Variants of a minibinder against peptide deformylase

The target was peptide deformylase from Synergistota: MENRKGKVLKVRVFPDPVLRQPVEEVRDFGEELSDLLADMWATMYAKDGVGLAAPQVGISKSLAVIDHHGDRYVVVNPQILSQDGEEEGEEGCLSFPGIFVNVKRPSRIRLRFQDETGAVKEMELQGFIARVFLHEIDHLRGRLLIDHVSPIRRQMIKTRLAKRSEDR

The starting binder was: YWLPKLTREQKRRVKEAAVRAFPDVFSQADVEDLDDGEEVNHAFFSRLLGVFGDDFSAFRRFVRRAQ

The two are predicted to dock like this:
């Protein structure tokens, strides 16, 4: 009974400028954070996400949530300590509806981040879970899915998304 | 990061296909819990992704064929 039921928030879609806005470090691990987390979890599940970053819901904070096979991660103020290897994999993003692209990323990472209580965690991750974390961390750096594709594909994606927006 | 967005009926069809294709992992109970909430359905699709070894492309192909 400690957390209220979360609200489904609006997911911001490229080229919404909030997706590129610098984020602020989270310093207050109190009720405001708990409420935002409840909303982010609700939003992620309602939109069938594996992960969601706060900028995607219009909140410029260094915060993301990830659910990997039932293991829930609250990822606050993440910092990549090291990265190694290379692996290509397909990615989709709630901020680029209908777009799936192959993205080359490190296959293994070592991270430091804080959980919802502010407690520091360090983890070494590899494979798909590492890819999900890197995808969300990109959002916290203003890096988007479209930044990983060729200029020709980038223009095609922009055109497709502009037509979707125009049809609404 | 996101899974394919599906309607309720598309989710049901994918669940039924998963039961047929992977009967050692899924059962009719997984189809019957379709209306038990978003987290329950999310868990199902996460488990299905795991059947493909977290190969997102393979998972997406199965889902697209079944939906």
């Amino acid at each position: 009974m400690e957390n209220r039921k979360g609200k489904v928030l609006k997911v911001r879609v490229f080229p919404d400028p909030v997706l590129r806005q610098p984020v602020e470090e989270v310093r207050d691990f109190g009720e405001e954070l708990s409420d935002l987390l409840a909303d982010m979890w609700a939003t992620m599940y309602a939109k069938d996400g594996v992960g969601l970053a706060a900028p995607q819901v219009g909140i410029s904070k260094s915060l993301a949530v990830i659910d990997h096979h039932g293991d829930r991660y609250v990822v606050v103020n993440p910092q990549i300590l090291s990265q190694d290897g290379e692996e290509e994999g397909e990615e989709g993003c709630l901020s680029f509806p209908g777009i799936f692209v192959n993205v080359k990323r490190p296959s293994r990472i070592r991270l430091r981040f804080q959980d919802e209580t502010g407690a520091v965690k360090e983890m070494e991750l590899q494979g798909f879970i590492a890819r999900v974390f890197l995808h969300e961390i990109d959002h916290l750096r203003g890096r988007l899915l479209i930044d990983h594709v060729s200029p020709i594909r980038r223009q095609m994606i922009k055109t497709r998304l502009a037509k979707r927006s125009e049809d609404r | 990061y996101w899974l394919p967005k599906l309607t309720r009926e598309q989710k049901r069809r994918v669940k039924e296909a998963a039961v047929r294709a992977f009967p050692d992992v899924f059962s009719q109970a997984d189809v019957e819990d379709l209306d038990d909430g978003e987290e329950v359905n999310h868990a199902f699709f996460s488990r299905l992704l795991g059947v493909f070894g977290d190969d997102f492309s393979a998972f997406r192909r199965f889902v697209r064929r079944a939906q």

All structures and effects on binding described here were computational predictions, not measurements.

1. D54T changed a binder loop aspartate that hydrogen-bonded to target H68 and H69 and lay against H69 and F128. The edit was predicted to destabilize the complex severely, and the starting design remained the incumbent. The variant could not be placed reliably on the target, perhaps because threonine could not reproduce the carboxylate's hydrogen bonds.

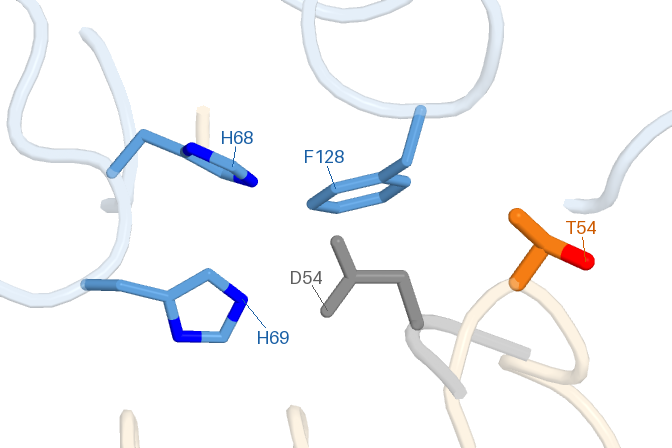
D54T laid onto the earlier pose near target H68, H69 and F128, with the old side chain gray, the new one orange and target residues blue. These views use one predicted model apiece and draw its polar contacts as dashes; some don't hold up in repeat predictions, and the text doesn't count them.

2. L3N replaced a loop leucine that touched target V50 and made a backbone hydrogen bond with D48. The prediction was that this was harmless, and the incumbent stayed. Asparagine traded those contacts for target L94, while binder K5 came near the like-charged target R164, suggesting that this stretch could rearrange at little cost.

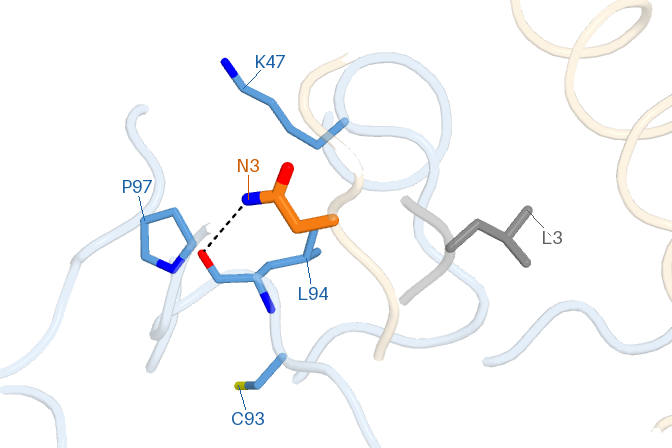
L3N, with the old binder laid onto the new pose, near target K47, C93, L94 and P97.

3. D54Y put an aromatic ring in place of the aspartate beside target H68, H69 and F128. It was predicted to be very harmful and was dropped. No dependable pose emerged. With both a small and a large neutral replacement failing, the site probably depended on aspartate's charge or geometry.

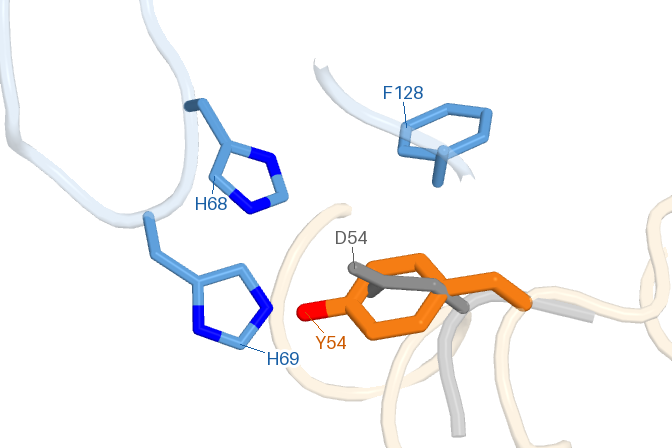
D54Y beside target H68, H69 and F128.

4. Y1F removed the hydroxyl from the binder's first residue, which sat among target V50, E91, F128, R131, V132 and H135 and hydrogen-bonded to the E90 backbone. Predicted to stabilize the complex, this variant became the incumbent. The ring kept its neighbors, and the main chain still bonded to target V50, G51 and E136, though the bonds to E90 and H135 disappeared. Binder W2 gained contacts with target K47, P97 and G98. The largely nonpolar pocket may have preferred a ring with no hydroxyl to bury.

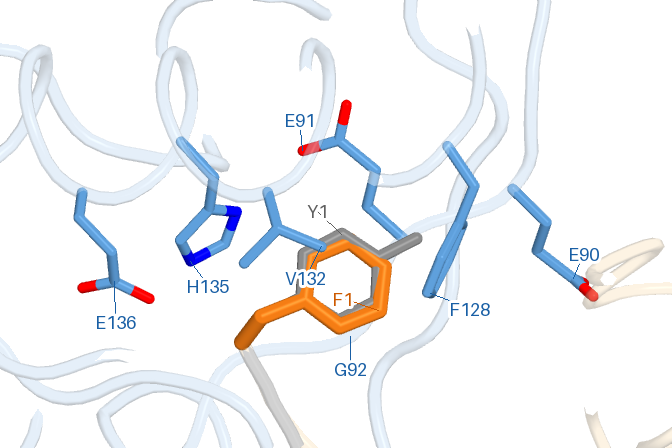
Y1F among target E90, E91, F128, V132, H135 and E136.

5. L3H altered the leucine that now rested on target D48 and V50. No real change in stability was predicted, so leucine stayed. Histidine kept the packing and backbone bond with D48 but left V50, and the links from binder W2 to target K47 and binder K5 to target D48 were lost. Those contacts apparently mattered little.

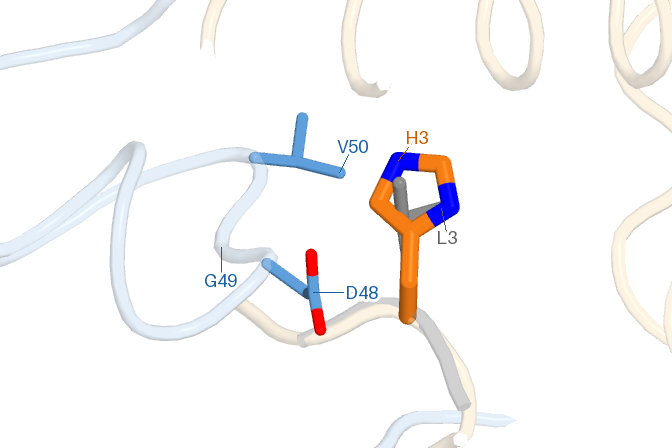
L3H near target D48, G49 and V50.

6. P4F replaced a loop proline that only grazed target F100. The edit was predicted to be helpful and joined Y1F in the incumbent. Phenylalanine lay against target D48, which lost its packing with binder L3 and its salt bridge with binder K5. The gain could have come from the ring's broader surface or from freeing the backbone of proline's constraint.

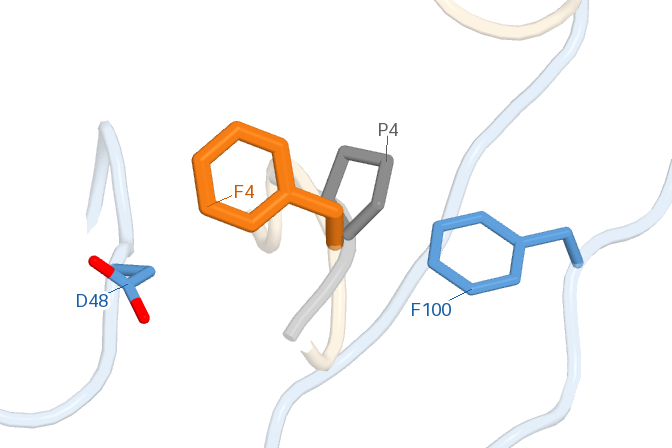
P4F with target D48 and F100.

7. E39K reversed the charge of a residue in the binder's second helix that leaned on target Y45. The predicted effect was neutral, and the edit was not kept. Lysine still touched Y45 despite lying near the positive target R72, so the aliphatic stem probably counted for more than the charge.

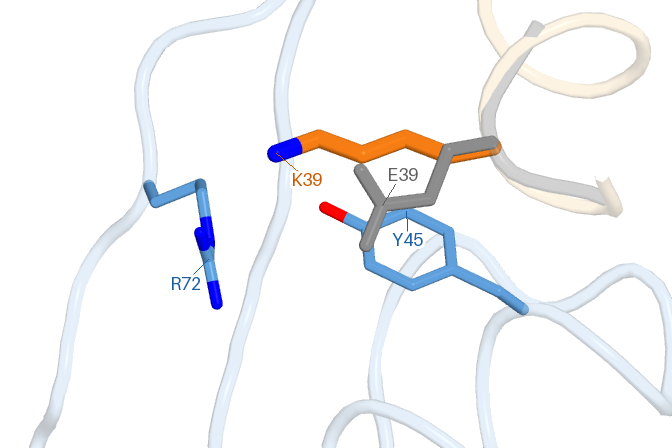
E39K beside target Y45 and R72.

8. H42L, on the same helix, replaced a histidine that contacted target Y45 and D67 and hydrogen-bonded to the G49 backbone. It was predicted to be harmless, leaving the incumbent in place. Leucine retained the packing without the bond. Binder S46 took over from L49 in packing against target H69, and binder E39 approached the like-charged target D67. Filling the space seemed sufficient here.

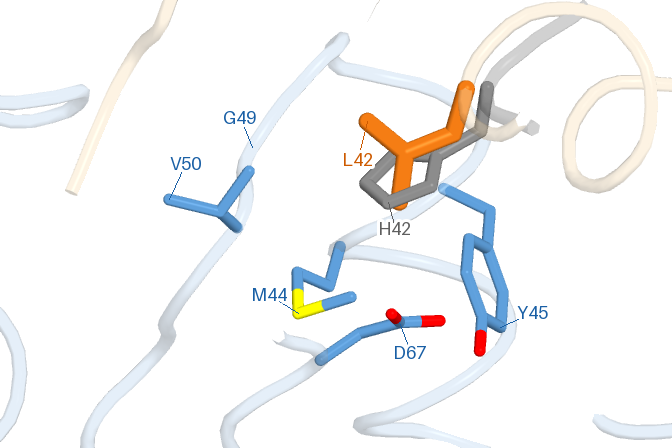
H42L among target M44, Y45, G49, V50 and D67.

9. S57D changed a serine in the binder's third helix that hydrogen-bonded to target E90. The complex was predicted to be about equally stable, and serine was retained. Aspartate bonded to the E90 backbone while sitting near its negative side chain. A new salt bridge from binder R64 to E90 may have offset the repulsion.

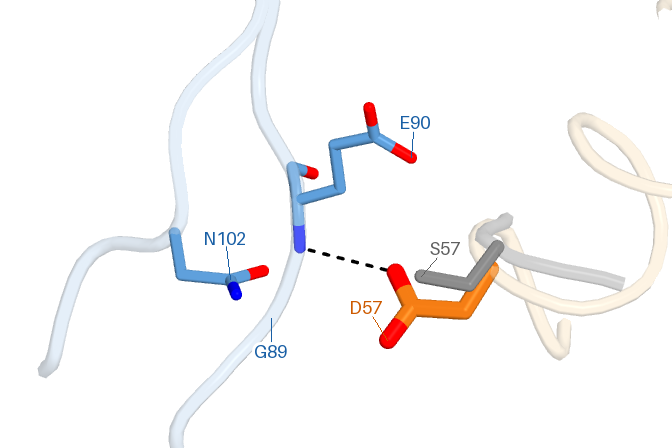
S57D near target G89, E90 and N102.

10. W2Q replaced a loop tryptophan that spread over target D48, G92, C93, L94, P97, G98 and F100 and bonded to the K47 and G92 backbones. This edit was predicted to stabilize the complex and was carried forward. Glutamine kept the G92 bond and the packing on G92, C93, L94 and F100, and added a bond to the G98 backbone. Binder K5 settled against target P97 and G98. Removing the bulky indole plausibly let the loop seat better.

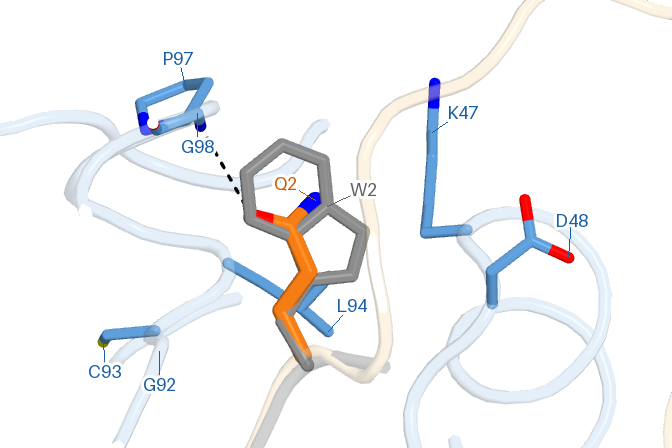
W2Q among target K47, D48, G92, C93, L94, P97 and G98.

11. D36R reversed the charge of a binder loop residue with no persistent target contact. It was predicted to neither help nor harm, and the incumbent stood. Arginine found no lasting partner either, as expected for a position outside the interface.

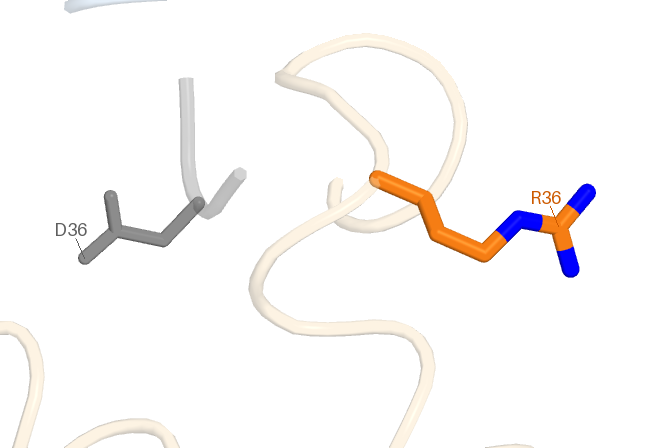
D36R, with the old binder laid onto the new pose and no target residue close enough to draw.

12. F56R replaced a third-helix phenylalanine nestled against target E90, F100 and F128. The variant was predicted to destabilize the complex and was set aside. Arginine formed a salt bridge with E90 and still reached F128, but it lost F100, and binder L49 came away from target H69. The ion pair probably could not repay the loss of aromatic packing.

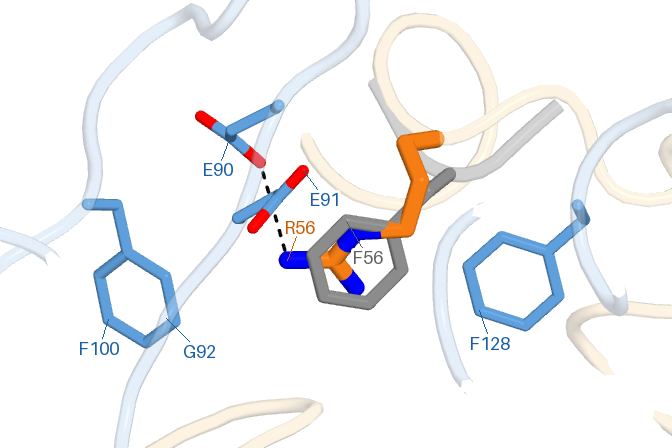
F56R with target E90, F100 and F128.

13. E39L made the binder glutamate against target Y45 nonpolar. Predicted stability hardly moved, so glutamate stayed. Leucine lay on Y45 just as glutamate and lysine had, supporting the idea that this contact was indifferent to charge.

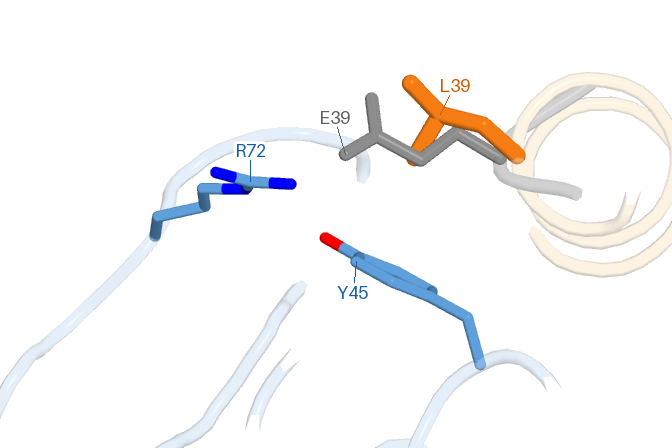
E39L beside target Y45 and R72.

14. Q2L exchanged the glutamine that touched target G92, C93, L94 and F100 and bonded to the G98 backbone. The swap was predicted to be harmless but was not adopted. Leucine preserved the packing and the main-chain bond to G92, losing only the G98 bond. Glutamine's advantage over tryptophan therefore seemed to come from size more than polarity.

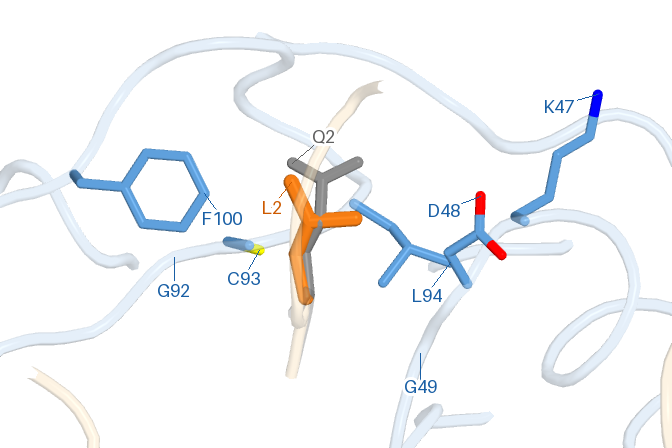
Q2L among target G92, C93, L94 and F100.

15. R64K changed a third-helix arginine that now formed a salt bridge with target E90. The prediction showed no appreciable effect, and the incumbent was unchanged. Lysine made no consistent target contact, which suggested that this bridge was dispensable.

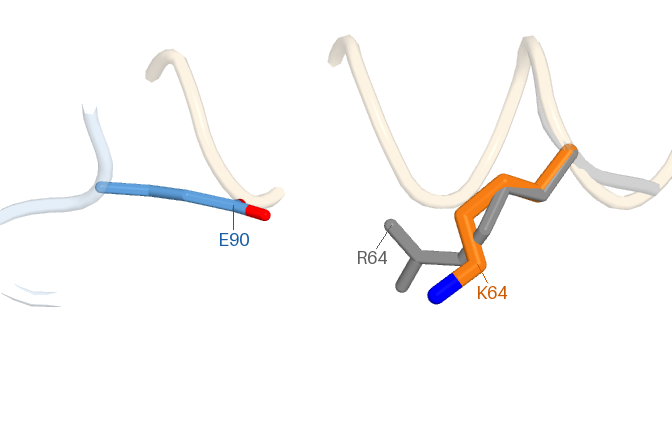
R64K near target E90.

16. K5L replaced the binder loop lysine lying across target P97 and G98. Predicted to be neutral, it was not carried forward. Leucine covered the same residues, so the contact likely relied on hydrocarbon surface more than on lysine's charge.

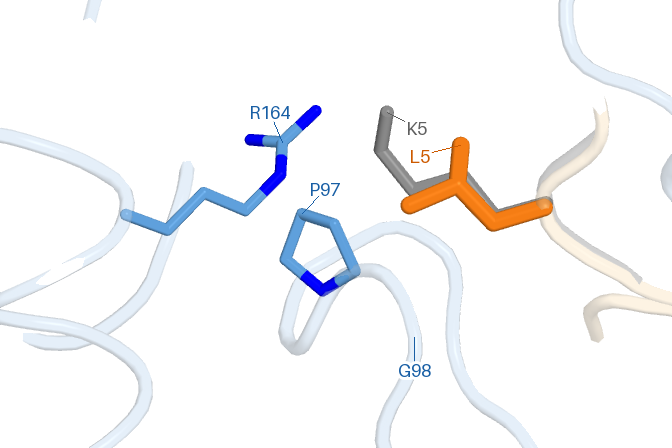
K5L with target P97, G98 and R164.

17. R60M removed the charge from a third-helix arginine that rested on target E90 and F100 and formed a salt bridge with E90. This was predicted to be harmless, and arginine stayed. Methionine held on to F100 alone, implying that the E90 interaction added little.

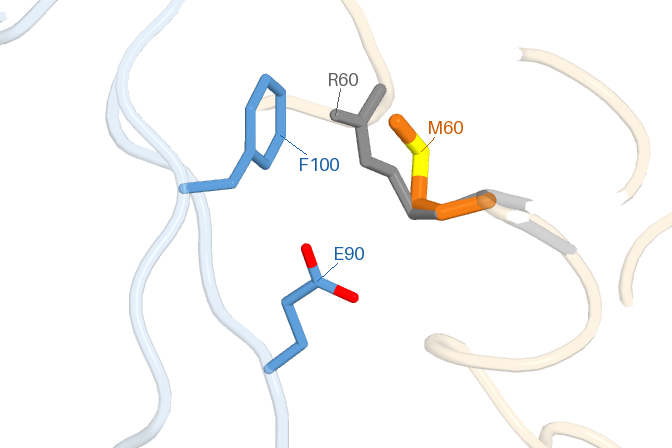
R60M beside target E90 and F100.

The best design overall combined Y1F, W2Q and P4F and was predicted to form a far more stable complex than the start, with a confidently modelled interface. Its sequence was: FQLFKLTREQKRRVKEAAVRAFPDVFSQADVEDLDDGEEVNHAFFSRLLGVFGDDFSAFRRFVRRAQ

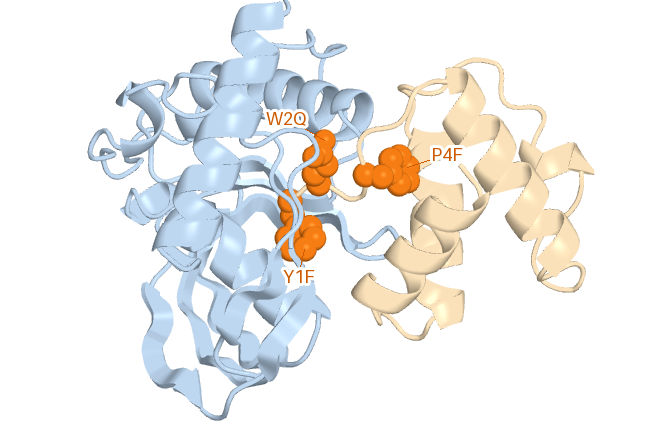
The final complex, with the target pale blue, the binder pale orange and the side chains that differ from the start as orange spheres.

The predictions favored a binder whose N-terminus fitted closely into the target, held by backbone hydrogen bonds to target V50, G51, G92 and E136. They preferred phenylalanine to tyrosine at binder position 1, in the pocket lined by target V50, F128, V132 and H135. Position 2 did best with a medium-sized side chain, glutamine or leucine, and position 4 with phenylalanine instead of proline. Farther along, the interface appeared to rest on binder D54 against target H68 and H69, and on the aromatic binder F56 against target F100 and F128.

Binder positions 3, 5, 36, 39, 42, 57, 60 and 64 tolerated the individual edits tried, and single salt bridges to target E90 seemed to count for little. The choices to avoid, by these predictions, were a ring hydroxyl at position 1, a bulky indole at position 2, trading the F56 ring for a charge and, above all, giving up the aspartate at position 54.